# Nanobody mutations against an M67 family metallopeptidase

The target is an M67 family metallopeptidase from Halodesulfurarchaeum sp.: MQLAASVRESIVEHALEAAPKEACGLLGGRTGPPATVQDSIRTPNVASTPTRRFEIDPEALLAGRETFIEKGVELIGFYHSHPNGPNEPSATDLDTARWTDTYTVIVSLSGSEPEIGAWLFTGEAFEPKQIAVQTKPTDGDST

The starting nanobody, numbered sequentially along its chain: EVQLVESGGGLVQAGGSLRLSCVASGIILSKVLVAWYRQPPGNERDWVATIAGSVTAYADSVKGRFTVSRDNAKNTLYLQMNSLEPEDTATYYCWDNKNDIWGQGTLVTVSS

Structure prediction before any mutation:
Amino acid sequence: MQLAASVRESIVEHALEAAPKEACGLLGGRTGPPATVQDSIRTPNVASTPTRRFEIDPEALLAGRETFIEKGVELIGFYHSHPNGPNEPSATDLDTARWTDTYTVIVSLSGSEPEIGAWLFTGEAFEPKQIAVQTKPTDGDST
Amino acid sequence: EVQLVESGGGLVQAGGSLRLSCVASGIILSKVLVAWYRQPPGNERDWVATIAGSVTAYADSVKGRFTVSRDNAKNTLYLQMNSLEPEDTATYYCWDNKNDIWGQGTLVTVSS
């Protein structure tokens, strides 16, 4: 998965700001290959226990998807943070996942530095994905 | 026992500067995520700045004016506050994410 550096910075900043609550939001881009995340949109966490769970506001989800369409990108996934857990899907994440063939980016704040993991939800499991952070946009694909 | 002790608050005129300190015991600050929060009078506690390893992040309202830093040898977190405004008046707290521990707070009053 290709991840724009500006998107990485934005989702890490959201995770830090929201702690000890879980941050969540939308990922916009292209499914690939390779999958490319080019944009993100923060969404409110409307879970009843936001320090232990996340729930994306359904209205914010619909509005964010429309925003991506206007920008010429697809809603390809979601992100959330684990303030006190690893950058891996929890049992709760697996039980509540509903969007087959979407990417999941998880930011862990449990260590000394923010750590990011990427996953593909297959409908039954999360498959780990390698992250390549792009520090600059390329003007072409010839290089 | 984990303890966080803030200091350096006081009365300062608008446009002035102040440096807050948070001394930690019972934890090693370089190994945890630590943050500054503030609570304005009669309001909720607001995030100000975080340091986590090599990463720093700031609330929009303080970007370019405030700097968070850490002295690992002294196990101390700092908040350098420049170009202070009356809206910066609050009790400032440091917070340790790992243990969910807050300091007692230090009051900053910015007069016009």

All structures and binding effects here are model predictions, and experiments might show something different.

## T50N and Y58F

In the binder's CDR2, T50 rests against target L16, while Y58 only grazes target E13. What happens with T50N and Y58F together?

The modelled interaction is about as strong as before, so the starting design remains the running best. N50 still packs against L16, and its amide hydrogen-bonds to the target backbone at L16 and A19. F58 makes no lasting contact. Binder V55 gains packing on target V12 and L16, and binder A57 on L16. However, binder Y37 and W95 lose their contacts with target A19, and the salt bridge from binder K63 to target E13 disappears. The gains and losses appear to cancel.

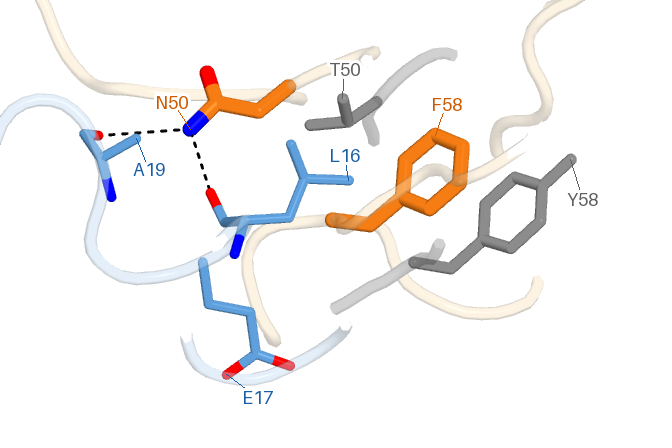
T50N and Y58F near target L16, E17 and A19, with old side chains in gray, new ones in orange and target residues in blue. The close-ups each come from a single predicted structure, whose polar contacts are dashed; a bond that most other predictions lack is treated as absent in the text.

## K98L

Binder K98, in CDR3, makes only glancing contact with target N84. How does K98L fare?

It underperforms the running best in silico and is dropped. The model cannot place this design on the target with confidence. So faint a contact does not explain the result, though a charged side chain may suit this polar edge better than leucine.

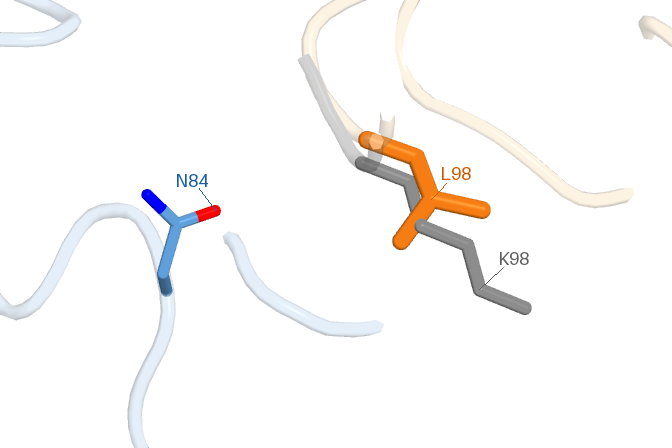
K98L beside target N84.

## L33M and A52S

Binder L33, in CDR1, packs against target L16 and L109, and A52, in CDR2, against target P114. What do L33M and A52S do?

The modelled interaction gets stronger, and this design becomes the running best. M33 and S52 keep the same partners as the residues they replace. Elsewhere, binder A57 now packs on target L16, and binder N97 gains a hydrogen bond to target N84. Flexible methionine may let the surfaces settle together a little differently, but neither mutation can be credited separately.

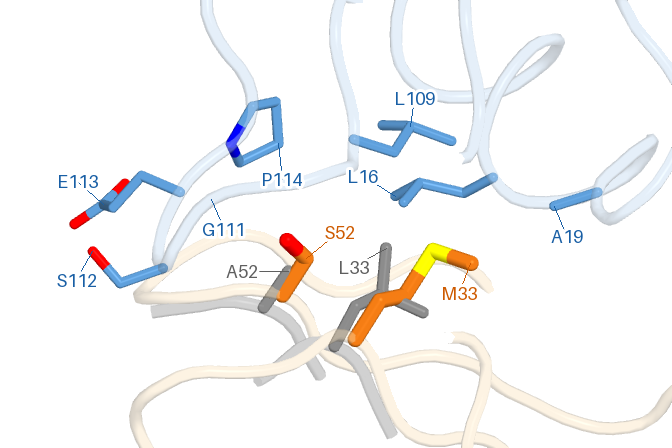
L33M and A52S among target L16, A19, L109 and G111 to P114.

## W95L

The ring of binder W95, in CDR3, lies against target A19 and P20. What is the effect of W95L?

The modelled interaction gets much weaker, and tryptophan stays. No reliable binding arrangement emerges for the leucine design. Alanine and proline offer a compact nonpolar surface that a broad, flat ring covers well, and leucine probably cannot supply the same area or shape.

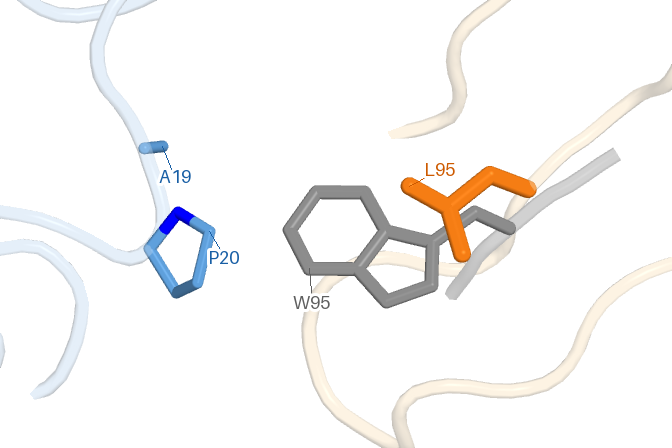
W95L next to target A19 and P20.

## G53L

Binder G53, in CDR2, forms a backbone-to-backbone hydrogen bond with target S112. What follows from G53L?

This design falls far behind the running best in silico and is set aside. Its position on the target is uncertain. Glycine lets backbones approach closely and adopts angles that other residues resist, so a side chain here could crowd the target loop or distort the turn that presents the hydrogen bond.

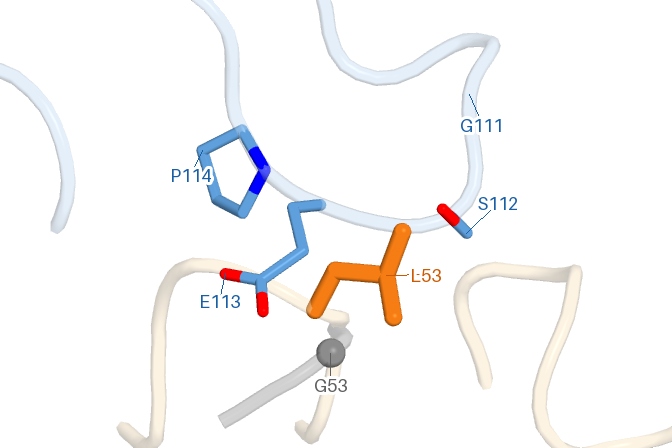
G53L laid onto the earlier design's pose, with target G111, S112, E113 and P114.

## G53S and A57P

Binder G53 pairs with the backbone of target S112, and A57, further along CDR2, packs on E13 and L16 of the target helix. How do G53S and A57P compare with the running best?

They underperform it by a wide margin in silico, and neither is kept. The model finds no convincing fit. Even serine may be too much at position 53, but proline also removes a backbone NH and restricts the chain at 57, so either mutation could be responsible.

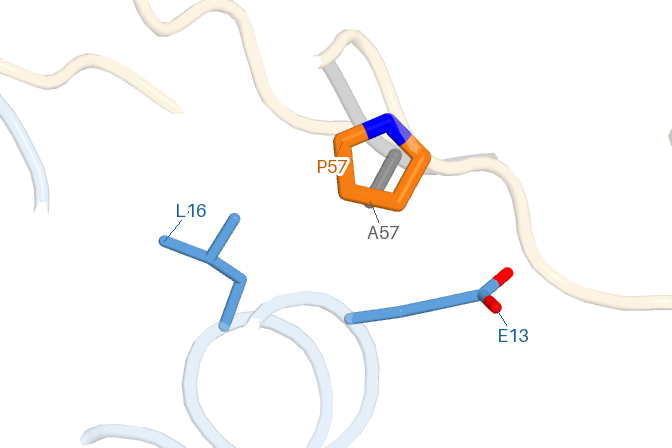
A57P beside target E13 and L16.

## S30E, T50S, S54A and N97Y

Binder S30 and S54 brush target S112 and E113, respectively, and T50 packs on target L16. In CDR3, N97 hydrogen-bonds to target N84 and the backbone of P83. What comes of combining S30E, T50S, S54A and N97Y?

A much weaker modelled interaction results, leaving the running best unchanged. There is no dependable pose to inspect. Serine lacks the methyl group that threonine can offer L16, and tyrosine may be too bulky near P83, but these possibilities cannot be separated from the other mutations.

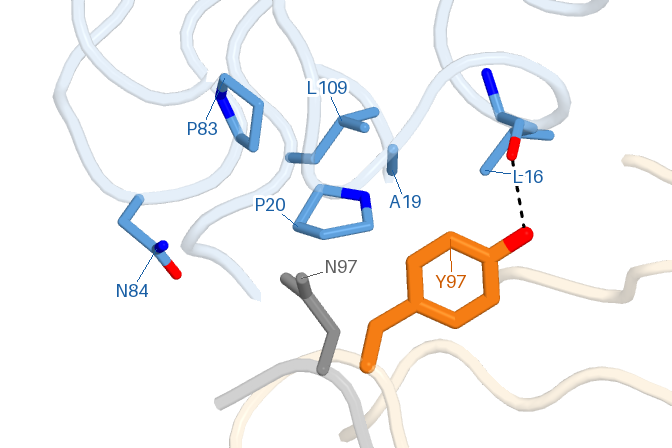
N97Y with target L16, A19, P20, P83, N84 and L109.

## K31E, S54N, A57G and Y58V

Binder K31 lightly touches target G111 and S112, S54 skims target E113, and Y58 skims target E13. A57 packs on target E13 and L16. Where do K31E, S54N, A57G and Y58V lead?

The design does far worse in silico, and all four mutations are discarded. The model cannot settle on a placement. Glycine removes the methyl group that meets the helix, while K31E brings negative charge toward a loop that already carries E113. Both are plausible costs, though neither is tested alone.

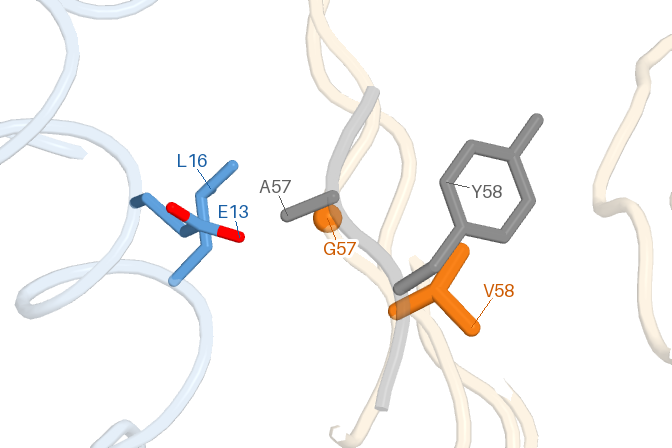
A57G and Y58V near target E13 and L16.

## M33F, S52N, G53K and S54G

Binder M33 packs on target L16 and L109. Binder S52, G53 and S54 follow the target loop, respectively packing on P114, hydrogen-bonding to S112 and grazing E113. What happens with M33F, S52N, G53K and S54G?

The modelled interaction gets far weaker, so the running best stands. No trustworthy complex is predicted. Losing G53 may be enough, given the result for G53L, although a rigid ring at 33 or a polar amide at 52 could contribute.

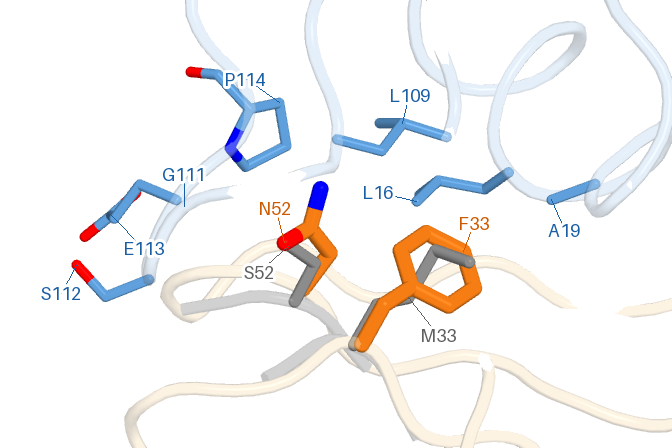
M33F and S52N laid onto the earlier design's pose, with target L16, A19, L109 and G111 to P114.

## S30D, T50I, G53D and V55R

Binder S30 has a marginal contact with target S112, whose backbone pairs with binder G53. Binder T50 and V55 rest on target L16 and P114, respectively. How does a design with S30D, T50I, G53D and V55R perform?

In silico it underperforms badly and is not carried forward. Its binding arrangement is unresolved. The glycine is again replaced, and arginine puts a long, charged side chain where valine meets a nonpolar surface. The result says little about T50I or S30D individually.

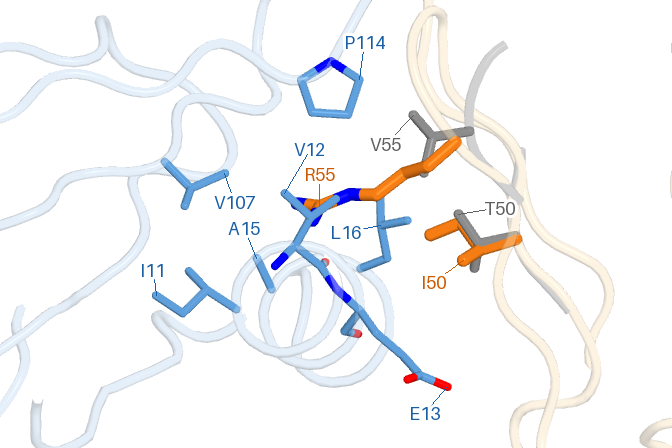
V55R and T50I laid onto the earlier design's pose, with target I11, V12, E13, A15, L16, V107 and P114.

## S30I and S54N

Binder S30, in CDR1, and S54, in CDR2, sit at the fringe of target S112 and E113, respectively. What do S30I and S54N change?

The modelled interaction weakens sharply, and both serines stay. The design has no well-supported position on the target. The light original contacts do not account for such a loss, though the serines may help shape the binder's loops.

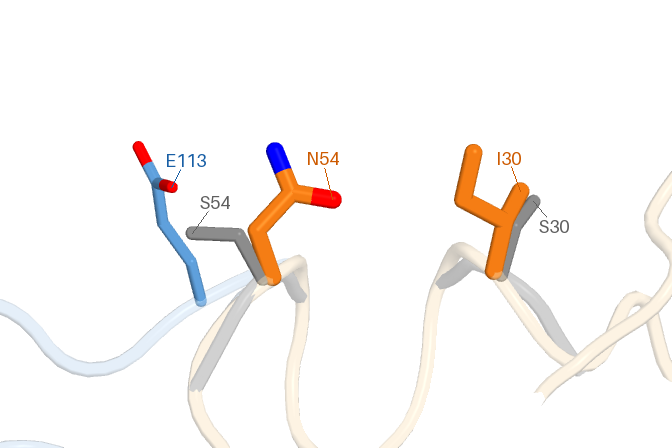
S30I and S54N, shown with target E113.

## K31F

Binder K31, in CDR1, just reaches target G111 and S112. How does K31F fare on its own?

It trails the running best by a long way in silico, so lysine is retained. The model gives no firm placement, and the contacts offer little explanation. An aromatic ring may find little to pack against beside these small loop residues, or the lysine's charge may suit this acidic target.

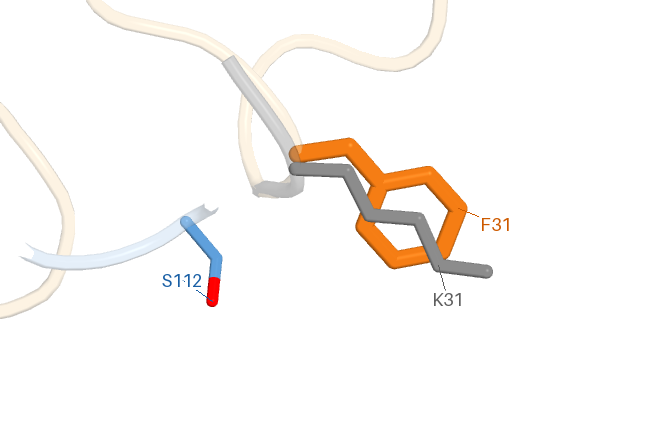
K31F beside target S112.

## S52L

Binder S52, in CDR2, packs against target P114. What is the effect of S52L?

The modelled interaction gets much stronger, making this the new running best. L52 keeps the contact with P114 and extends to target L16, L109, S112 and E113. Leucine appears to fill a largely nonpolar space between the target's helix and loop that alanine and serine are too short to span. Since this is the only mutation, the predicted gain can be assigned to it.

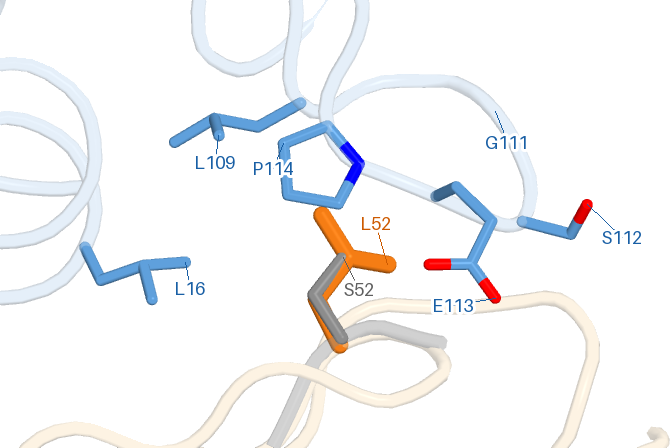
S52L among target L16, L109 and G111 to P114.

## K31S, M33W, T50Y and V55W

In the running best, binder M33 packs on target L16, A19 and L109, T50 on L16, and V55 on P114. Binder K31 brushes target G111 and S112. What results from K31S, M33W, T50Y and V55W?

The design greatly underperforms in silico, and none of the mutations is adopted. No credible pose is found. Several large rings probably overfill the region around L16 and L109, where binder L52 already sits, though losing K31 may matter too.

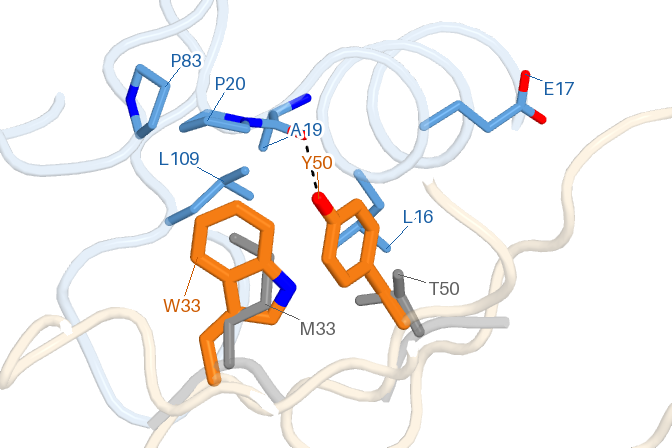
M33W and T50Y with target L16, E17, A19, P20, P83 and L109.

## M33L, V34T, V55T and N97L

Binder M33 contacts target L16, A19 and L109, while its neighbor V34 has no regular partner on the target. Binder V55 packs on target P114, and N97 hydrogen-bonds to target N84 and the backbone of P83. What do M33L, V34T, V55T and N97L do together?

This design outperforms the running best in silico and replaces it. L97 trades the hydrogen bonds for packing on target P20 and P83, and T55 touches L16 as well as P114. L33 packs only on L109, and T34 still has no lasting target contact. Binder A57 gains packing on target E13, while a hydrogen bond between binder S54 and target E113 is lost. Covering the proline rings with leucine is a plausible source of the gain, but no mutation is isolated.

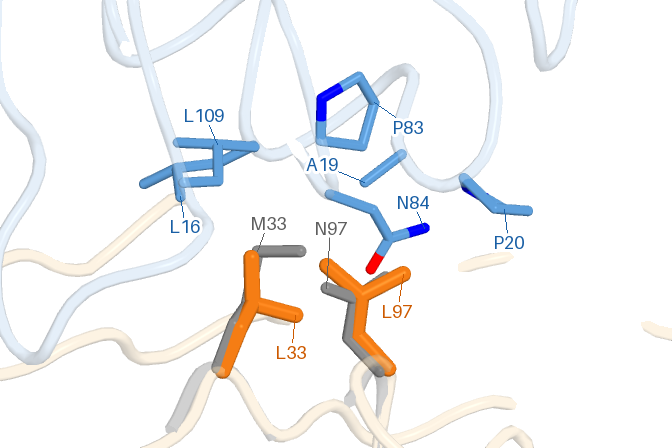
N97L and M33L with target L16, A19, P20, P83, N84 and L109.

## The resulting design

The best design overall carries V34T, A52L, V55T and N97L relative to the start, with position 33 back at leucine. It far outperforms the starting nanobody in silico, and its interface is predicted with confidence.

Its sequence is: EVQLVESGGGLVQAGGSLRLSCVASGIILSKVLTAWYRQPPGNERDWVATILGSTTAYADSVKGRFTVSRDNAKNTLYLQMNSLEPEDTATYYCWDLKNDIWGQGTLVTVSS

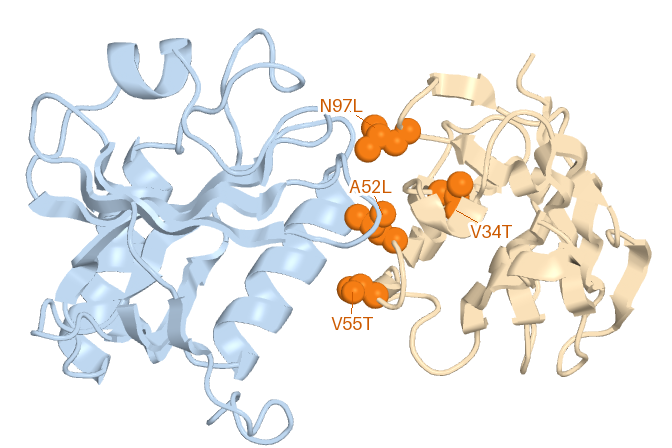
The whole final complex, with the target in pale blue, the binder in pale orange and side chains that differ from the start as orange spheres.

## What does this target want from a binder?

The predictions favor nonpolar packing of the right size. The clearest case is leucine at binder position 52, which reaches target L109 and the S112 to P114 loop. Next to it, they favor glycine at 53 for the backbone hydrogen bond to S112. On the other side of the site, they favor tryptophan at 95 against target P20. Leucine at 97, against P20 and P83, belongs to the best design, though its separate contribution is unknown.

Leucine or methionine at binder position 33 suits target L109. Compact residues at 50, 55 and 57, here threonine, threonine and alanine, cover target L16, and framework W47 packs on target E17.

The predictions argue against replacing G53, shrinking W95 to leucine, or introducing several aromatic rings at once around L16. Extra hydrogen bonds bring no predicted gain when other contacts are lost alongside them. Lightly touching positions also call for care, since K31F, K98L and the pair S30I and S54N all weaken the modelled interaction.